Target, the Holliday junction branch migration subunit RuvA of Borreliella burgdorferi: MINKIHGKVIEKKESSLVLMTTVFEFELLVSAFCLANFNLSDKVELFTYLYTRENELKLFGFLNSDEREIFKELIGVSGVGPRAALRVLSNIRYNEFKEAIDKEDIELVSKIKGIGKKMAGKMFLHLQGKLLINSELESTGLFRFKELEESIVSMGFDRKIVNSKIREAFNLAEFANLKDSEKEQFLFKEVLKRISN

Starting design, a 94-residue minibinder: SSPRARRYSDKVIKAVQEGKSAREILELIKEFYNYMAGVVARGGEMPKEEALENLVDIRRHLEAAMSKTKDPELLDEIYDYLFMSHRLGKKVRQ

Predicted structure:
Amino acid sequence: MINKIHGKVIEKKESSLVLMTTVFEFELLVSAFCLANFNLSDKVELFTYLYTRENELKLFGFLNSDEREIFKELIGVSGVGPRAALRVLSNIRYNEFKEAIDKEDIELVSKIKGIGKKMAGKMFLHLQGKLLINSELESTGLFRFKELEESIVSMGFDRKIVNSKIREAFNLAEFANLKDSEKEQFLFKEVLKRISN
Amino acid sequence: SSPRARRYSDKVIKAVQEGKSAREILELIKEFYNYMAGVVARGGEMPKEEALENLVDIRRHLEAAMSKTKDPELLDEIYDYLFMSHRLGKKVRQ
């Protein structure tokens, strides 16, 4: 499976970018946000998804892996094809879409041209719990430190600040290089250091 | 409550009242922690509720010491004992 393509933008079409690599030109179907993000001659890196269906072969491009995962989940919804999925991502940024799923804001999505209340409802029913549980916490591994967060909050620190400092510490290169047995202690101490300043 | 655990806590309280240094206070808290770690390791010696209460006392002593010093080395040790006390409390609740 093609995971990413690195190339130079040599053409912008209505819903696609053409990237020149060393040898091949690739046409990638992209969201309106992705299309607007780049100019001709820009050197870019796009996450890809090769859509294969009987008599149909299309390559889609995304700014990041989270956007690609949302696209994949959307096309898994009965009655939702790649065009509808791409239209959602062209009208709502992926993080706003995740919030809309969490808040059950079906009206936000159903107002998109070509997306009715029935289709929006199917999207929300399918995606509830999948994006919230599997999105940021599982992809980063932060969920396994929930007890740590609760412990520090129980000392009287603000949950939002504690959560923010856990995320900062989790993303440190020093943390990534630790043995699993050392990771919990490192996060605990680093968070306390940062919030106690 | 165990008279021995209370004596450890009382030593810390007395040192704070007498204005002892943050280092001196921390060393007394470490003694209290080491005692409780031994009690938990042996098991069945102290009721769960009492063990948890003593661990709360240790945490509160560590938090008070944390607020009284800006020494980075001392703070690092305090953070270690806060983490160790947290883990010990988890073990007691299991």
């Amino acid at each position: 499976m093609i995971n990413k393509i690195h190339g130079k933008v040599i053409e912008k079409k209505e819903s696609s970018l053409v990237l020149m690599t060393t040898v091949f030109e690739f046409e990638l179907l992209v969201s309106a946000f992705c299309l607007a993000n780049f100019n001709l001659s820009d050197k870019v890196e796009l996450f890809t998804y090769l859509y294969t269906r009987e008599n149909e072969l299309k390559l889609f491009g995304f700014l990041n892996s989270d956007e690609r995962e949302i696209f994949k989940e959307l096309i898994g919804v009965s009655g939702v094809g790649p065009r509808a999925a791409l239209r959602v991502l062209s009208n709502i940024r992926y993080n706003e879409f995740k919030e809309a799923i969490d808040k059950e804001d079906i009206e936000l999505v159903s107002k998109i041209k070509g997306i009715g209340k029935k289709m929006a409802g199917k999207m929300f029913l399918h995606l509830q719990g999948k994006l919230l549980i599997n999105s940021e916490l599982e992809s980063t591994g932060l969920f396994r430190f929930k007890e740590l967060e609760e412990s520090i909050v129980s000392m009287g620190f603000d949950r939002k600040i504690v959560n923010s400092k856990i995320r900062e510490a989790f993303n440190l290169a020093e943390f990534a290089n630790l043995k699993d047995s050392e990771k919990e202690q490192f996060l605990f101490k680093e968070v306390l250091k940062r919030i106690s300043n | 409550s165990s008279p021995r655990a209370r004596r450890y806590s009382d030593k810390v309280i007395k040192a704070v009242q007498e204005g002892k240094s943050a280092r001196e206070i921390l060393e007394l808290i470490k003694e209290f922690y080491n005692y409780m770690a031994g009690v938990v390791a042996r098991g069945g010696e102290m009721p769960k509720e009492e063990a948890l209460e003593n661990l709360v006392d240790i945490r509160r002593h560590l938090e008070a010491a944390m607020s009284k010093t800006k020494d980075p080395e001392l703070l690092d040790e305090i953070y270690d004992y806060l983490f160790m006390s947290h883990r010990l409390g988890k073990k007691v609740r299991q």

The site on RuvA spans two helical stretches and a loop. One stretch presents E147, L148, S151, S154 and M155, the loop adds G156 and F157, and the other stretch presents E184, Q185, F188, K189, L192, K193 and S196. The binder faces this mix of nonpolar and charged groups with its helices 3 and 4. All structures here, like all gains, losses and neutral effects, are computational estimates rather than measurements. Each variant is made from, and compared with, the template, meaning the best design so far.

E63A shortens a helix 3 glutamate that rests against target M155. Binding-wise, the variant is predicted to be slightly improved, and it becomes the template. A63 still meets M155, while binder M66 gains contact with target F157 and binder H86 with target E147 and L148. Binder D80 loses its hydrogen bond to target Q185. The benefit may come from no longer holding a negative charge against a nonpolar side chain.

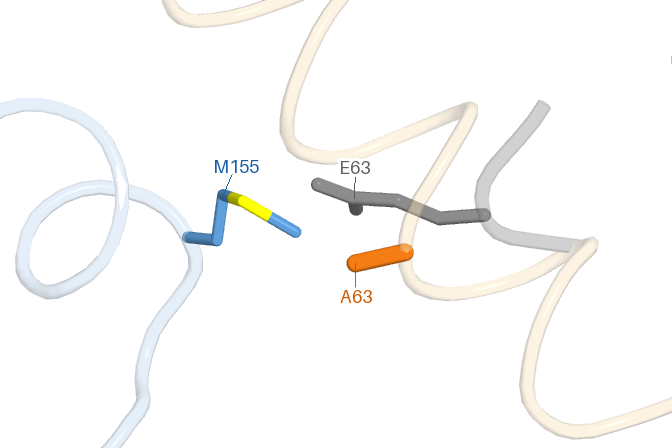
E63A beside target M155, with the old side chain in gray, the new one in orange and the target in blue. Each close-up shows one of several predicted models, with close polar atoms joined by dashes; only those that persist from model to model count as bonds in the text.

R60V and A63N change two helix 3 residues: R60 hydrogen-bonds to the backbone of target S154, and A63 touches target M155. With both in place, the modelled binder appears to underperform the template, and neither is kept. V60 has no stable partner, N63 only grazes M155, and binder M66 leaves target F157. Helix 3 seems to loosen its hold, although the cost cannot be assigned to either mutation alone.

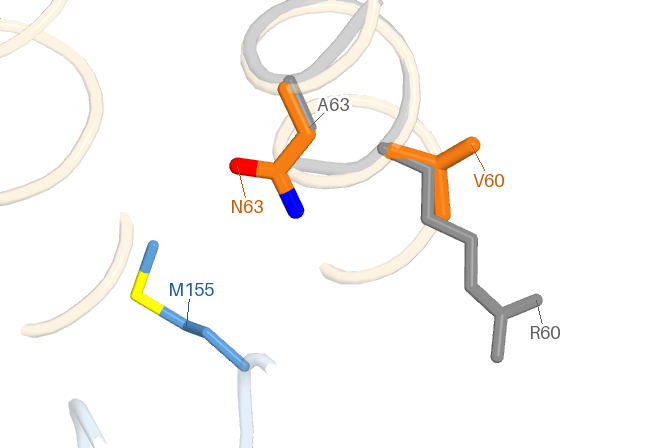
R60V and A63N near target M155, with the old binder overlaid on the new pose.

D80E lengthens a helix 4 aspartate that forms a salt bridge with target K189. The variant is expected to leave the binder just as able to bind RuvA, so D80 stays. E80 makes no lasting contact, and the bridge from binder D76 to K189 also goes, while helix 3 gains contacts at target S151, S154 and M155. Either these changes offset each other or the bridges contribute little.

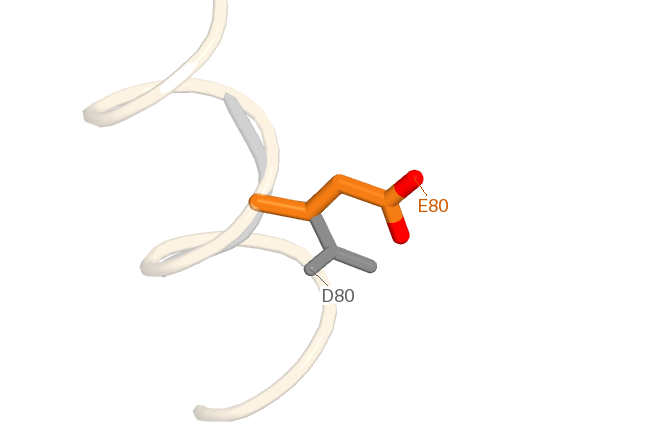
D80E, with the old binder overlaid on the new pose and no target residue close enough to draw.

D76W and H86M both fall in helix 4. D76 pairs with target K189, while H86 lies against target E147, L148, S151 and F188 and hydrogen-bonds to S151 and E184. If tested, this variant should come out behind the template, and it is set aside. Its placement on the target is uncertain, so new contacts cannot be read. Losing a salt bridge and the histidine's hydrogen bonds together is one possible cause.

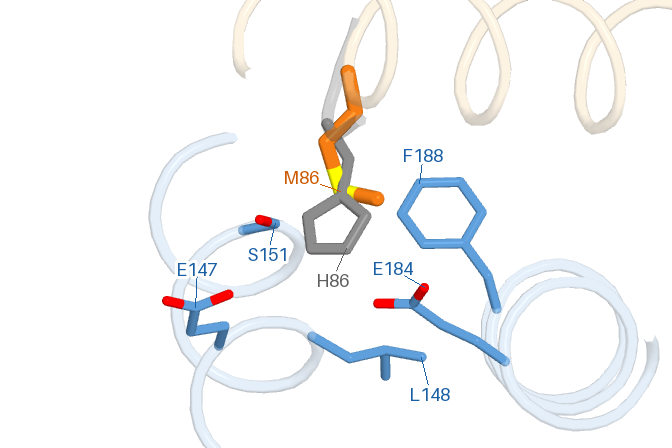
H86M among target E147, L148, S151, E184 and F188.

A63D, M66Q and K91R come as a set. On helix 3, A63 touches target M155 and M66 touches target F157 and S196, whereas K91 on helix 4 has no regular partner. Predicted binding is impaired, and the template stands. No reliable bound structure emerges. Putting a charge and an amide opposite nonpolar M155 and F157 may be unfavorable, but the three effects are not separated.

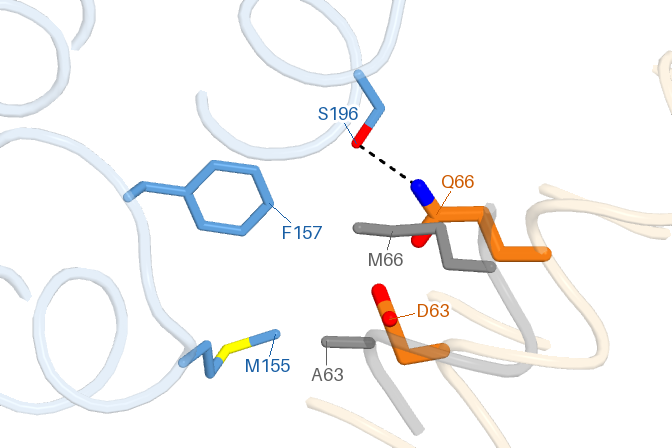
A63D and M66Q with target M155, F157 and S196.

H86V puts a small nonpolar side chain in place of the histidine that hydrogen-bonds to target S151 and E184 and leans on F188. With it, the binder appears to match the template in computed binding, and H86 is retained. V86 still touches S151 and F188, though binder R59 and A63 lose contacts on helix 3. The histidine's hydrogen bonds look dispensable here, perhaps because valine still covers F188 and buries no polar group.

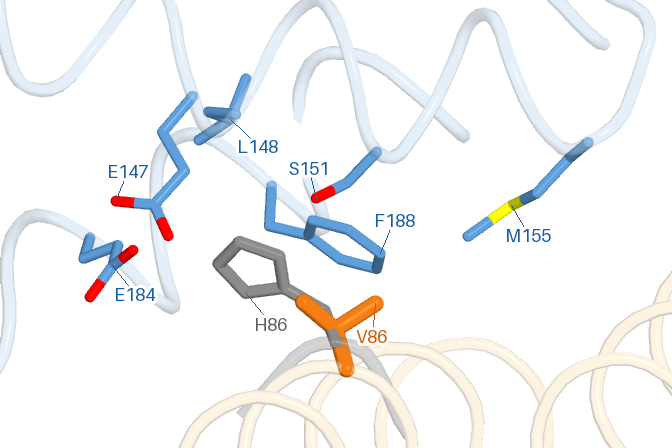
H86V with target E147, L148, S151, M155, E184 and F188.

Y81M replaces a helix 4 tyrosine that has no consistent contact with RuvA. The binder is predicted to bind about as well as before, and the mutation is not carried forward. M81 also stays off the target, which probably explains the neutral result. Contacts gained by binder V56, R59 and R60 bring no evident benefit.

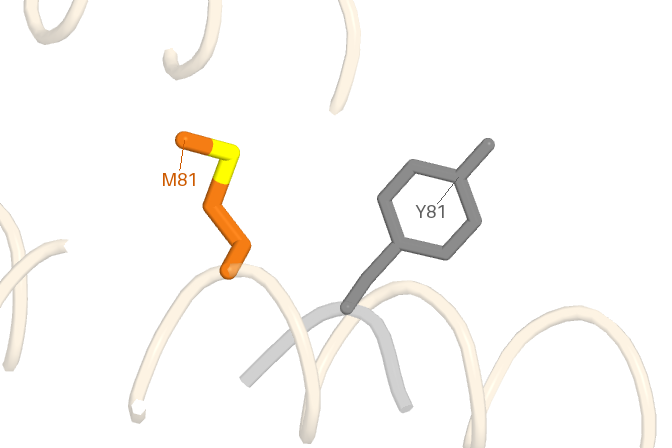
Y81M, with no target residue near enough to show.

D76I and Y79M alter neighboring turns of helix 4. D76 bridges to target K189, and Y79 lies along target K189, L192 and K193 with a hydrogen bond to S196. In a test, the pair would be expected to fall behind the template, so it is dropped. The complex is too uncertain to inspect. The loss may reflect giving up a charge pair while also trading a flat ring for a flexible chain.

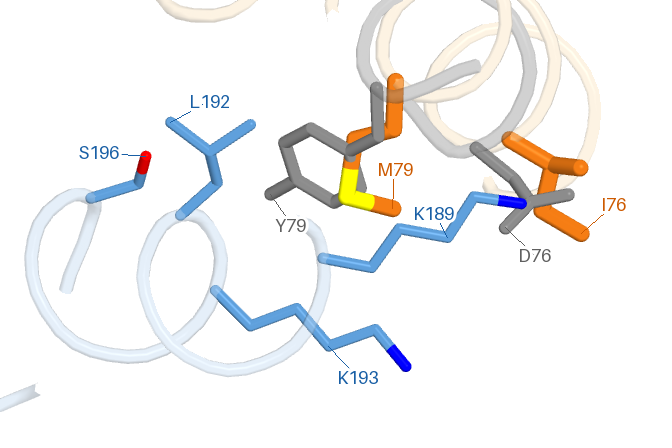
D76I and Y79M beside target K189, L192, K193 and S196.

R59F and L82F add a ring to each interface helix. R59 hydrogen-bonds to target S154 and touches M155, and L82 sits against target M155, F188 and L192. In binding terms, the variant is computed to be impaired, and the template is unchanged. The binder has no dependable position on the target. Crowding around M155, which both old residues touch, is a plausible reason.

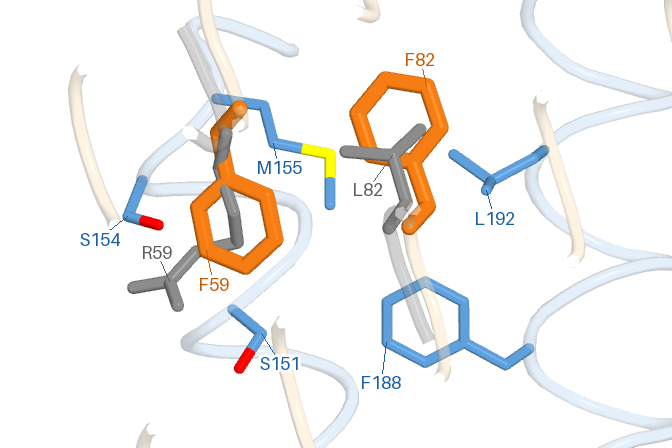
R59F and L82F with target S151, S154, M155, F188 and L192.

V56H enlarges a helix 3 valine that only brushes target S154. With V56H in place, the modelled binder appears level with the template, which keeps V56. H56 is just as marginal, suggesting a tolerant edge position. Binder R59 loses its contacts with target S154 and M155. Away from the main site, binder R42 and G44 hydrogen-bond through their backbones to target E45, and binder K48 approaches the like-charged target K4, with no net effect apparent.

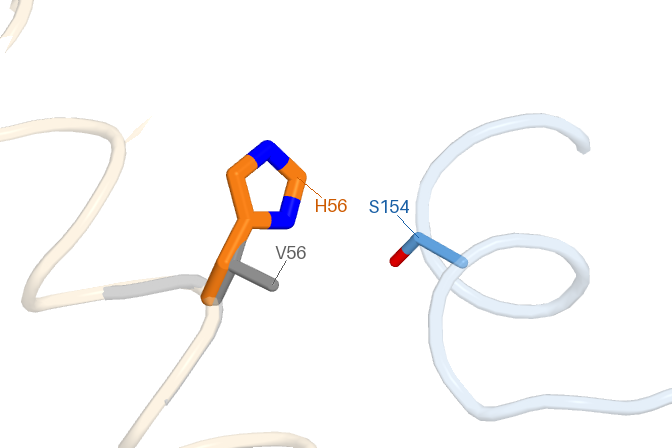
V56H near target S154, with the old binder superposed on the new pose.

M66I, D76E and Y79F each keep the general character of the old residue. M66 touches target F157 and S196, D76 pairs with target K189, and Y79 covers target K189, L192 and K193 while hydrogen-bonding to S196. The set is expected to leave the binder equally able to bind, and it is not adopted. I66 only skims S196, E76 keeps the salt bridge, and F79 keeps the ring contacts. The tyrosine hydroxyl seems unnecessary, at least in this combination.

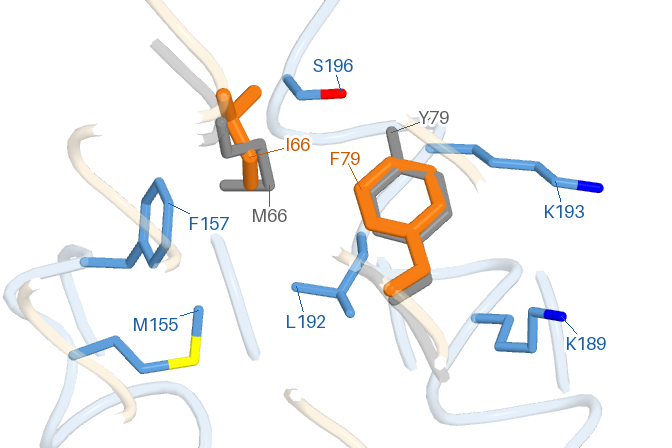
M66I and Y79F with target M155, F157, K189, L192, K193 and S196.

V56S, Y79E and L82H make the binder's face more polar. V56 sits at the fringe of target S154, Y79 covers target K189, L192 and K193, and L82 meets target M155, F188 and L192. If tested, the variant should come out far behind the template, and it is discarded. No trustworthy complex is obtained. Although glutamate could in principle pair with the lysines, losing nonpolar cover over F188 and L192 probably matters more.

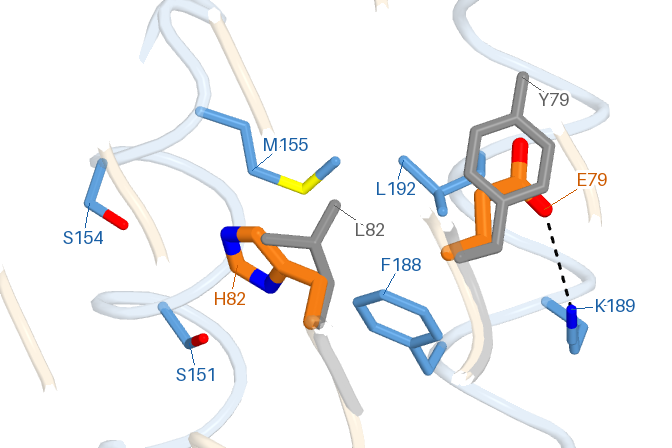
Y79E and L82H near target M155, F188, K189 and L192, with the old binder overlaid on the new pose.

R59G, A63N and Y79F span both interface helices. R59 hydrogen-bonds to target S154, both R59 and A63 touch target M155, and Y79 lies along target K189, L192 and K193. Binding-wise, the variant is predicted to be greatly improved, and all three mutations enter the template. N63 hydrogen-bonds to the backbone of target M155 and G156 and touches F157. G59 hardly reaches M155, binder R60 settles against it, and F79 preserves the ring contacts. Asparagine made no such bonds alongside R60V, so its value seems to depend on its neighbors. Removing the long R59 side chain may let helix 3 approach the loop, though no variant isolates this.

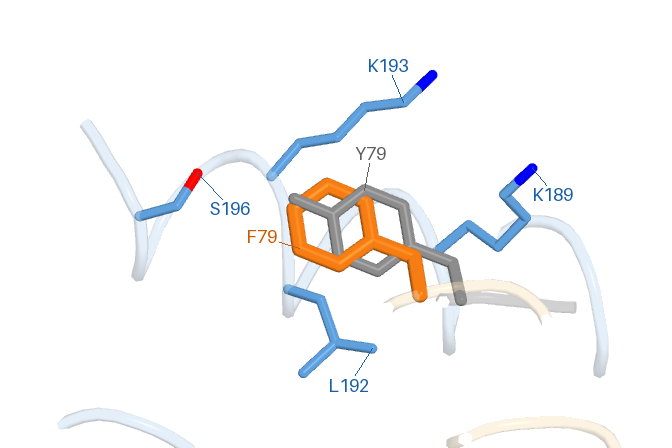
Y79F against target K189, L192, K193 and S196.

A5T changes a helix 1 residue with no settled target contact, and F83Y adds a hydroxyl to the helix 4 ring lying on target E184, Q185 and F188. With both in place, the modelled binder appears to outbind the template slightly and replaces it. Y83 keeps those contacts and hydrogen-bonds to E184, binder M66 reaches target I195, and T5 remains uninvolved. The new bond may supply the small gain, but an indirect effect of T5 is not excluded.

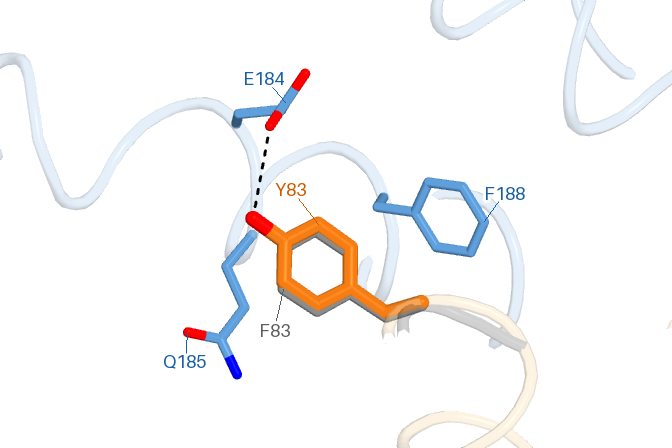
F83Y with target E184, Q185 and F188.

R60S, F79Q and Y83L replace an arginine and two rings. R60 engages the backbone of target S154 and touches M155, F79 spans target K189, L192, K193 and S196, and Y83 meets target E184, Q185 and F188. The variant is predicted to leave the binder much less able to bind, and it is rejected. S60 makes only glancing contact, Q79 retains just L192, and L83 loses E184. The interface thins in several places at once, which likely explains the size of the drop.

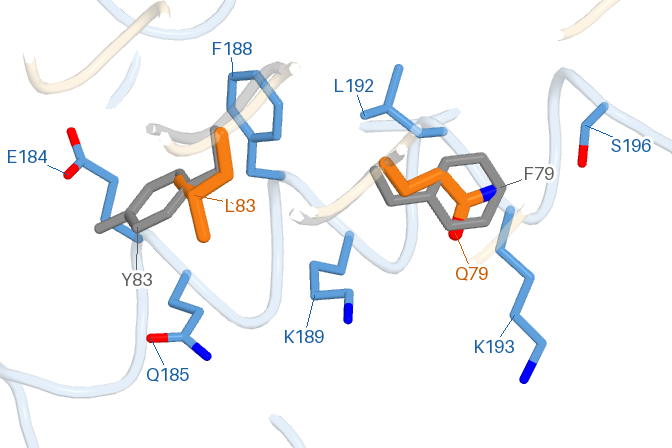
F79Q and Y83L with target E184, Q185, F188, K189, L192, K193 and S196.

F79V, on its own, removes the ring lying over target K189, L192, K193 and S196. If tested, it should come out level with the template, so F79 remains. V79 holds on to K189 and L192, and binder Y83 now also reaches K189, while binder D76 loses its salt bridge. In this background, a smaller nonpolar side chain at 79 appears sufficient.

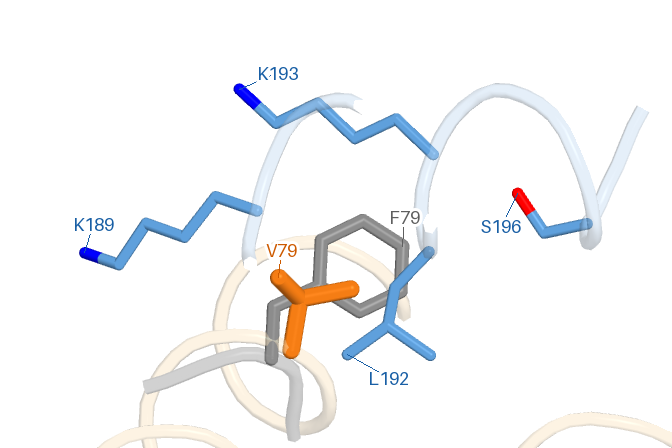
F79V beside target K189, L192, K193 and S196.

L82Y and Y83K alter adjacent helix 4 residues. L82 touches target F157, F188 and L192, and Y83 covers target E184, Q185 and F188. Computed binding is severely impaired, and neither mutation is kept. The bound arrangement is unresolved. Tyrosine may be too bulky at 82, as in the earlier variants with rings there, and lysine may cover F188 poorly despite the nearby E184.

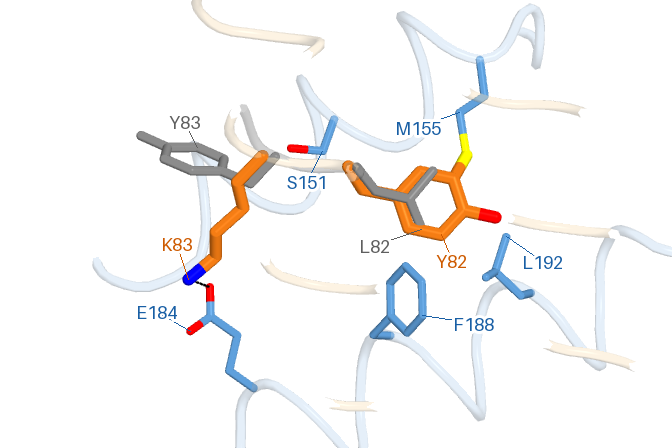
L82Y and Y83K near target S151, M155, E184, F188 and L192, with the old binder superposed on the new pose.

L82A trims the leucine facing target F157, F188 and L192, and Y83F removes the hydroxyl bonded to target E184. With this pair in place, the binder is predicted to outbind the template, and both mutations are carried forward. A82 touches target M155 and F188, F83 keeps the ring contacts, and binder H86 regains target E147 and L148, although N63 loses its bond to target G156. A smaller residue at 82 may let helix 4 seat more closely, and alanine also favors helices. Its effect is not separated from that of Y83F.

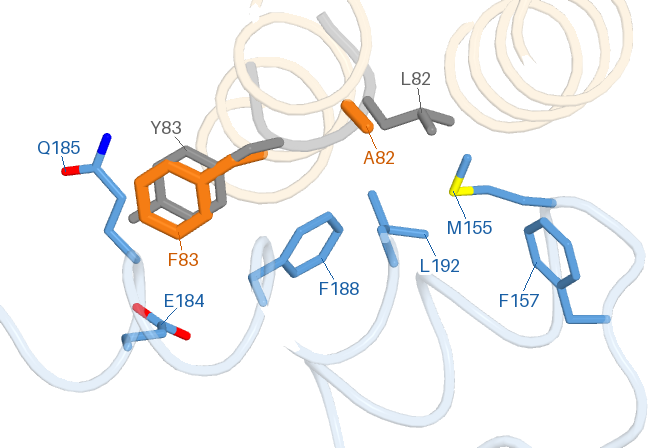
L82A and Y83F with target M155, F157, E184, Q185, F188 and L192.

F79M and H86N replace two rings on helix 4. F79 lies on target K189, L192 and K193, while H86 touches target E147, L148, S151 and F188 and hydrogen-bonds to S151 and E184. If tested, the pair should finish far behind the template, which stays as it is. M79 keeps the same partners, but N86 retains only the S151 bond and the F188 contact. Binder K90 moves beside the like-charged target R144, and binder R93 loses its bridge to target E147. The contacts point toward trouble around 86, but valine was tolerated there, and a cost from methionine at 79 remains possible.

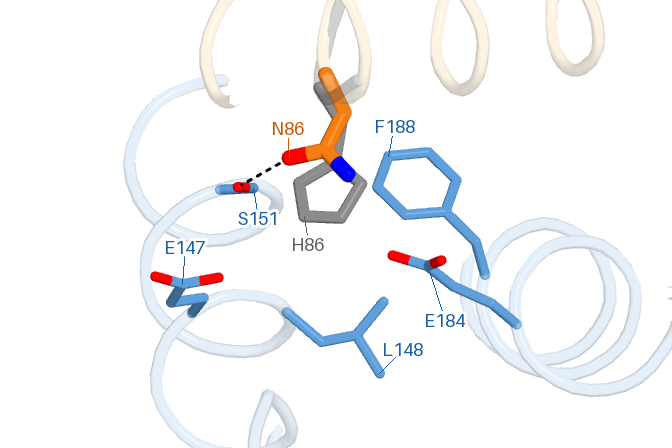
H86N among target E147, L148, S151, E184 and F188.

The best design overall carries A5T, R59G, E63N, Y79F and L82A. It is predicted to bind far better than the starting design, and its interface is modelled with confidence.

Final sequence: SSPRTRRYSDKVIKAVQEGKSAREILELIKEFYNYMAGVVARGGEMPKEEALENLVDIGRHLNAAMSKTKDPELLDEIFDYAFMSHRLGKKVRQ

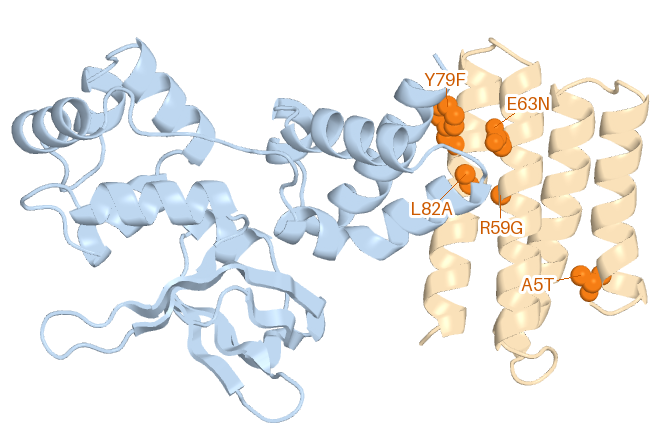
The whole final complex, with the target in pale blue, the binder in pale orange and side chains that differ from the start as orange spheres.

The predictions favor a binder whose helix 4 lays a largely nonpolar face over target F188 and L192. Position 82 does best small, with alanine beside phenylalanine at 83, where tyrosine is also accepted. Position 79 takes phenylalanine, tyrosine or valine against target L192 and K189. Histidine at 86 links target S151, E184 and F188, although valine does about as well. On helix 3, the favored combination is glycine at 59, arginine at 60 and asparagine at 63, with N63 bonding to the backbone of target M155 and joining M66 against target F157.

Complementary charges line the edges, with binder D76 and D80 facing target K189, binder K90 facing target E184, and binder R93 facing target E147. Several of these bridges can go with little predicted change, so they appear secondary. The predictions argue against rings at 82, charged or strongly polar residues at 79, loss of the ring at 83, and an acid at 63. Methionine at 79 and methionine or asparagine at 86 also occur only in poorer variants. Most of these cautions rest on combined mutations, so they are less certain for any one substitution.